# Tuning a nanobody against a pentapeptide repeat protein

The target is a pentapeptide repeat-containing protein from Hyphomicrobiales, possibly just one domain of it.

Target sequence: MTQAARGETRREFRIDLSGTFIRRTDLSNADLEGADLRGADCAFVNFRGANLRDAMLDGTNLKGADLTGVRNLTRAQIARAIIDDQTILPSALAE

Starting nanobody (VHH): DVQLVESGGGSVQAGGSLRLSCAASGRISDFKTMAWFRQAPGKEREFVVAIRISDDSTSYADSVKGRFTISVDNAKDTVYLQMNSLKPEDTAVYYCAAFRRPPKEPEENQYWGLGTQVTVSS

Co-folded model of the target and the binder:
């Protein structure tokens, strides 16, 4: 099965929360695949178990955010975000 | 500049249904995303569901998936939340939110209603 075929059979979902202020919100287990979070203030947000495949995190404030168990998040995505020593990364990316 | 007014909250026994409405004072087609959040006493505000206005694509929190359905009536500038199979843990104040497209300042990109109380007794 090709990459294009998988993309075509799945409804593309892209919630746009770019530039929003949602710090300290509970987004645990939310399906955020393809979500636009660029520039959003997500400090201390609970992302536990959320799906962040292809989410856009450019400039996203993730200081203190809890990313424990987040699914499908890549190092390239997190590298574009703002994190600090209180940000809890998923175990796959903690190294 | 835009006001969001929630209605439809109330008390219901577990297993019951409620339908929330969120009426906007302006055109909802001007927003990129509308959403429902909820807050129980002593807890942080929790994401429930969002809908992208351009194409009605949706994302639900796992805790409500299959029980709650968001819908939009563009002609009435109103967003609905149909809540079925309600559980005591759904008890909260439910807030409607609307988010504009950038490049406005973050504080000018979002609007929140004052909330409507939902109480589910066991």

The site lies in target loops, mainly between E12 and D31. It mixes hydrophobic residues (F13, I15, L17, F21, L27) with charged ones (E12, R14, D16, D26, D31), and the nanobody meets it with all three CDRs and part of its framework. Numbering runs sequentially along each chain, without an antibody scheme.

All structures and outcomes here are predictions, with no binding measurements behind them. Each variant is built on the current lead, the best design so far, and compared with it.

## 1. S59G

S59G, in CDR2, is computed to be favorable and becomes the current lead. The serine packs against target F13 and I15 and hydrogen-bonds to the D31 backbone, whereas glycine only grazes I15 and D31. Lost contacts cannot explain a gain; perhaps the extra room or flexibility lets neighboring residues settle better.

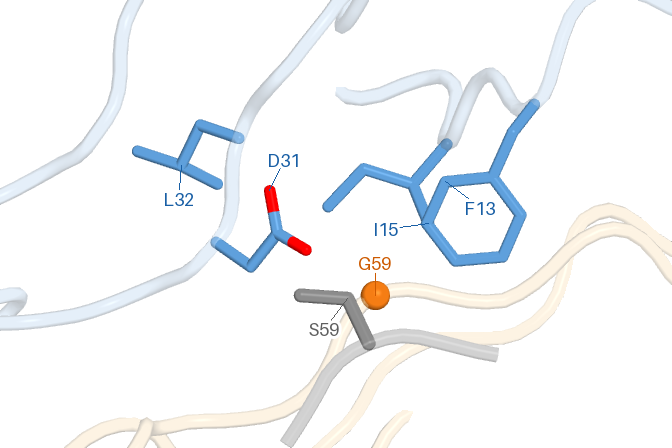
S59G beside target F13, I15 and D31, with the old side chain gray, the new one orange and target residues blue. Only one of the repeated predictions is pictured each time, with dashes for its possible hydrogen bonds; the discussion ignores those that don't recur across predictions.

## 2. G59W

With G59W the modelled interaction gets weaker, so glycine stays. Tryptophan lies against target F13, R14 and I15, but binder K32 loses its hydrogen bond to the target's S18 backbone, and binder D62 leaves target N29. The large ring may push the partners out of alignment.

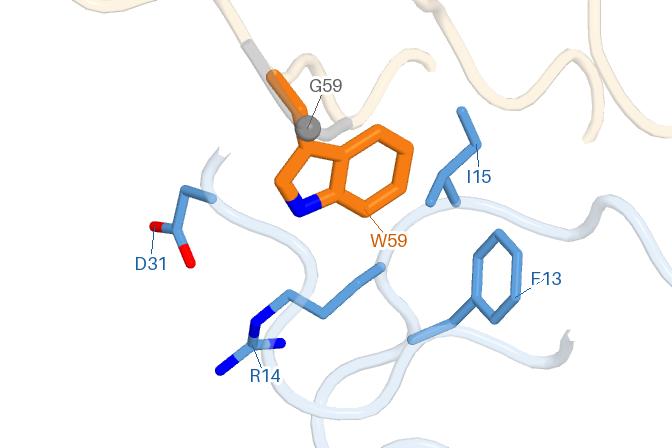
G59W with target F13, R14, I15 and D31.

## 3. R52W

R52W, also in CDR2, is far inferior by the score and is dropped. In the current lead, the arginine rests against target D16. With tryptophan no reliable binding pose emerges, suggesting that this spot suits a flexible, positive chain better than a rigid ring.

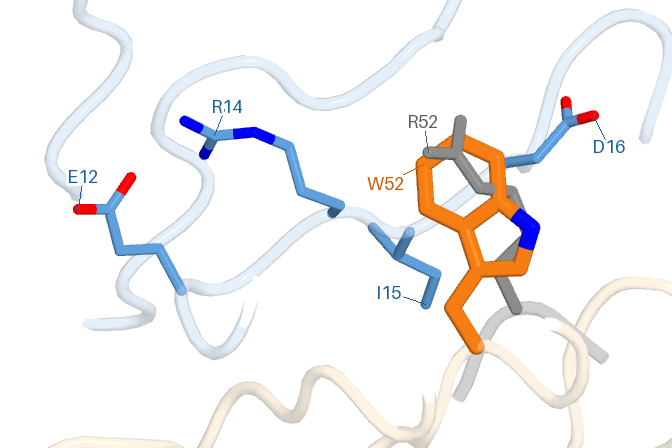
R52W near target E12, R14, I15 and D16.

## 4. T58F

T58F leaves the score essentially level and is not kept. This CDR2 threonine only brushes target F13 and I15. Phenylalanine packs against target E12, while its backbone hydrogen-bonds to those of R11 and F13. More contacts need not mean a better design.

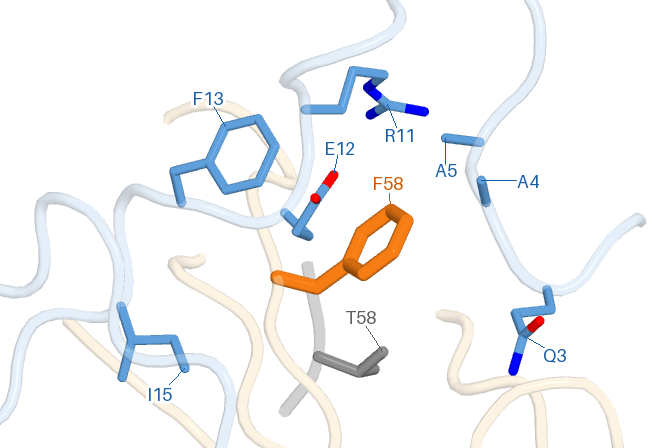
T58F alongside target R11, E12, F13 and I15.

## 5. Q110L

The modelled interface deteriorates sharply with Q110L, in CDR3, and glutamine stays. It both lies against target F21 and hydrogen-bonds to that residue's backbone. Leucine's branched, nonpolar side chain cannot form such a bond, and the complex has no dependable pose.

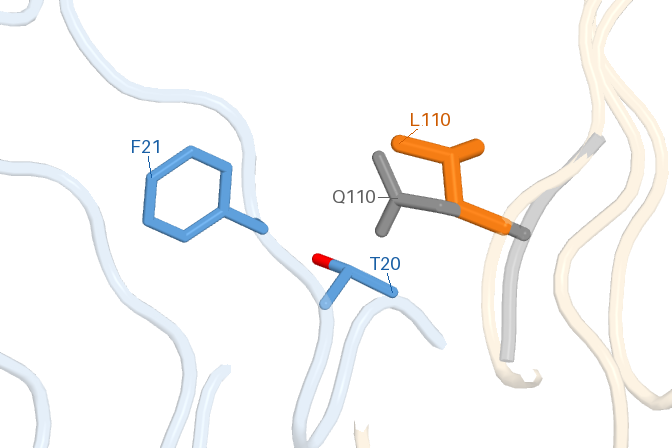
Q110L near target T20 and F21, with the variant laid onto the earlier design's pose.

## 6. T33I

T33I, in CDR1, is computed to be strongly unfavorable and is discarded. Threonine hydrogen-bonds to the backbone of target D16. Isoleucine keeps the branching but replaces the hydroxyl with a larger, greasy group, which may be why the binder is no longer placed with confidence.

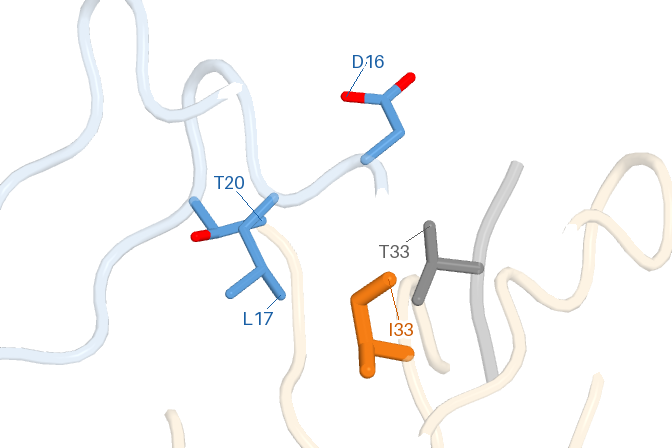
T33I beside target D16, L17 and T20.

## 7. Q110M

Q110M is inferior by the score, so the current lead stands. Methionine packs against target F21 and I22 but lacks glutamine's hydrogen bond to the F21 backbone. Its flexible chain may fit more easily than leucine, yet the added packing does not appear to replace the polar contact.

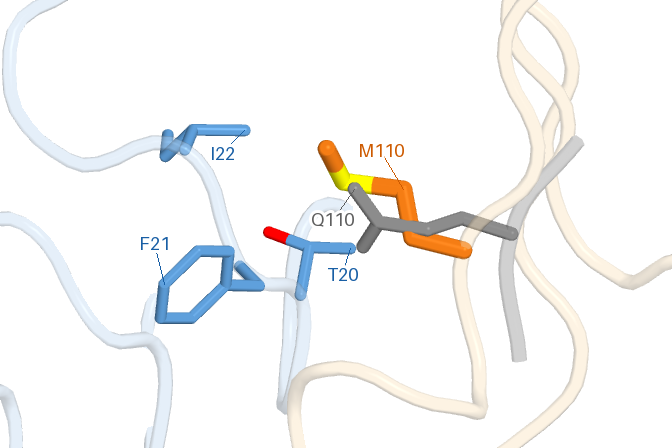
Q110M with target T20, F21 and I22.

## 8. A50I

For A50I, in CDR2, the modelled interaction gets much weaker, and alanine is retained. Its methyl group sits against target I15. Isoleucine is also hydrophobic but yields no convincing pose, probably because there is too little room for it.

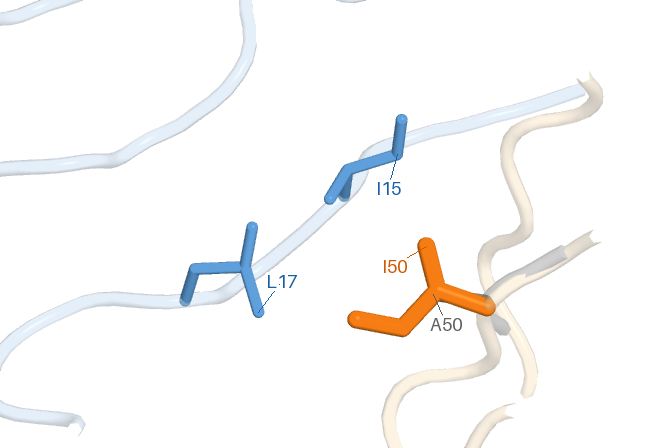
A50I next to target I15 and L17.

## 9. G59L

G59L is computed to be unfavorable and is set aside. Leucine reaches target F13 and I15, which glycine hardly engages. Meanwhile the binder framework loses three contacts: F47 with target A30, D62 with N29, and the salt bridge from K65 to D31. As with tryptophan, local bulk seems to cost contacts elsewhere.

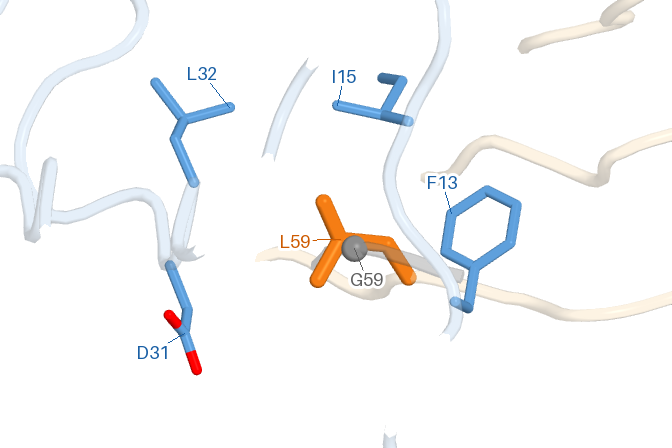
G59L among target F13, I15 and D31.

## 10. S57H

The modelled interface improves with S57H, which joins S59G in the current lead. This CDR2 serine touches target F13 and hydrogen-bonds to the R14 backbone. Histidine instead hydrogen-bonds to E12 and packs against E12 and R14. A polar ring plausibly suits these charged neighbors, offering both surface and hydrogen bonding.

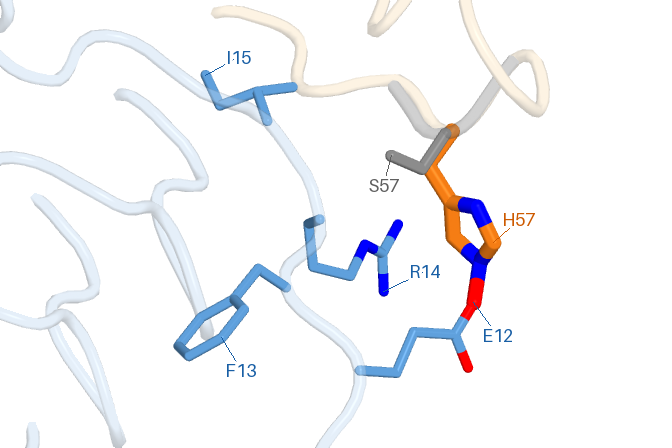
S57H with target E12, F13, R14 and I15.

## 11. T33E

By the score, T33E is far inferior, and threonine stays. Its hydrogen bond to the target's D16 backbone gives way to a model with no trustworthy pose. Glutamate would bring negative charge near D16, but since neutral isoleucine also fares badly, the likelier shared cause is losing a small hydroxyl-bearing side chain.

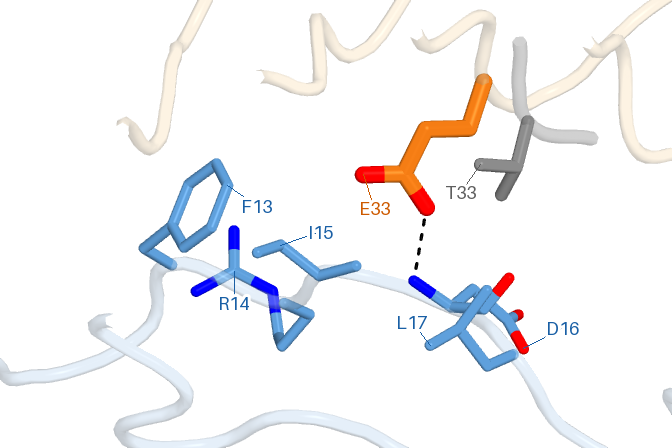
T33E near target I15, D16 and L17.

## 12. P102E

P102E, in CDR3, is computed to be about neutral and is not adopted. Neither residue contacts the target consistently. Elsewhere, binder R52 gains a hydrogen bond to the target's R14 backbone, and binder H57 trades packing on E12 for packing and a hydrogen bond at F13, with no evident net benefit.

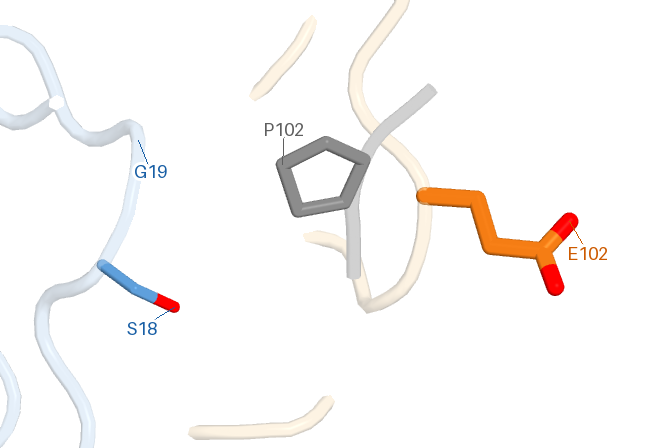
P102E with target S18 and G19.

## 13. Q110N

With Q110N the modelled interface deteriorates, so glutamine remains. Asparagine preserves both the packing and the hydrogen bond at target F21, and binder F99 even gains contact with target I22. The contacts do not explain the decline; the shorter amide may hold them with poorer geometry.

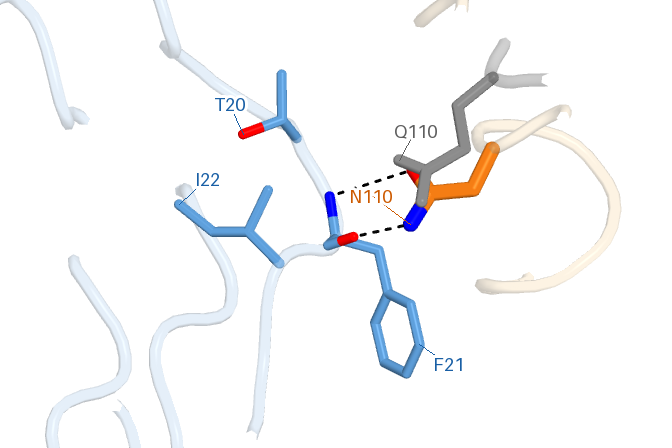
Q110N beside target T20, F21 and I22.

## 14. F99S

F99S, in CDR3, is computed to be highly unfavorable and is rejected. The phenylalanine covers target L17 and T20. Serine is too small and polar to replace that nonpolar surface, and the lack of a well-defined pose suggests that the ring is an anchor.

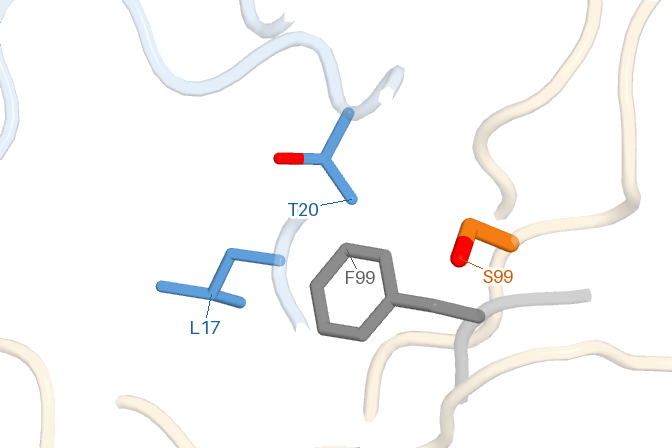
F99S facing target L17 and T20.

## 15. K32E

The modelled interaction weakens with K32E, in CDR1, and lysine is kept. It forms a salt bridge with target D16 and hydrogen-bonds to both the side chain and backbone of S18. Glutamate still touches D16 but loses these bonds and puts like charges together. Binder H57 also leaves target E12. New packing by binder R52, P102 and Q110, on target R14, S18 and T20 respectively, apparently cannot compensate.

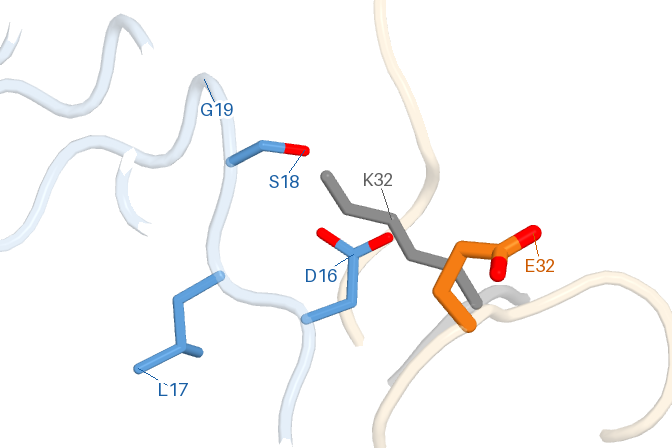
K32E with target D16, L17 and S18.

## 16. R52K

R52K is superior by the score and becomes the current lead. By this stage the arginine packs against target F13 and hydrogen-bonds to its backbone. Lysine keeps that bond but packs against R14, while binder H57 loses its packing on target E12. These shifts do not clearly explain the gain, though a slimmer side chain with the same charge may fit more easily.

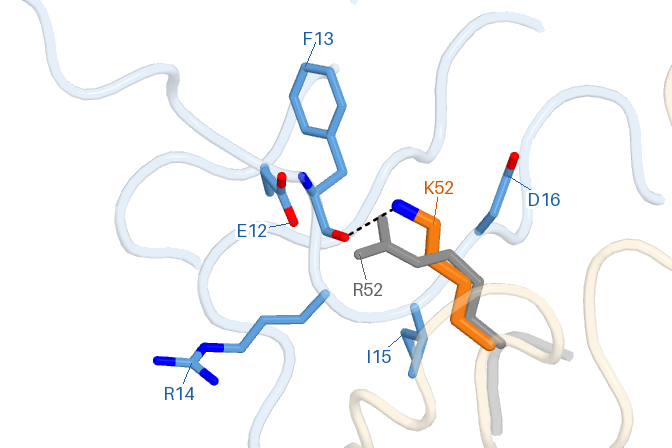
R52K among target E12, F13, R14 and D16.

## The resulting design

The best design overall carries R52K + S57H + S59G, all in CDR2. It is far superior to the start by the score, and its interface is predicted with confidence.

Final sequence: DVQLVESGGGSVQAGGSLRLSCAASGRISDFKTMAWFRQAPGKEREFVVAIKISDDHTGYADSVKGRFTISVDNAKDTVYLQMNSLKPEDTAVYYCAAFRRPPKEPEENQYWGLGTQVTVSS

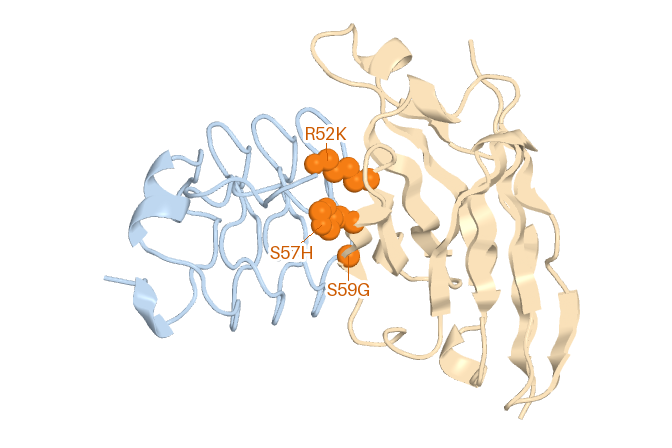
The final complex, with the target pale blue, the binder pale orange and side chains that differ from the start as orange spheres.

## What this target wants from a binder

The predictions favor keeping the CDR1 and CDR3 anchors. Binder K32 supplies a positive charge for target D16 and hydrogen bonds for S18, and T33 offers a small hydroxyl by the D16 backbone. F99 lays a large hydrophobic ring over target L17 and T20. At target F21, glutamine at binder position 110 outperforms both the shorter amide and the nonpolar replacements.

In CDR2, the models prefer minimal bulk near target I15, with alanine at 50 and glycine at 59. Beside target R14 they favor lysine at 52 and histidine at 57.

The framework also carries the final modelled interface, though it is not varied here. Binder R45 and F47 make backbone hydrogen bonds with target D26, and F47 covers L27 and A30. Binder Y60 and D62 pair with the target backbone at D31 and N29, while D62 and K65 form salt bridges with target R71 and D31, respectively.

The predictions argue against larger side chains at binder positions 50 and 59, tryptophan at 52, acidic residues at 32 or 33, and giving up the hydroxyl at 33 or the ring at 99. Extra contact at one position is worth judging by what happens across the whole interface.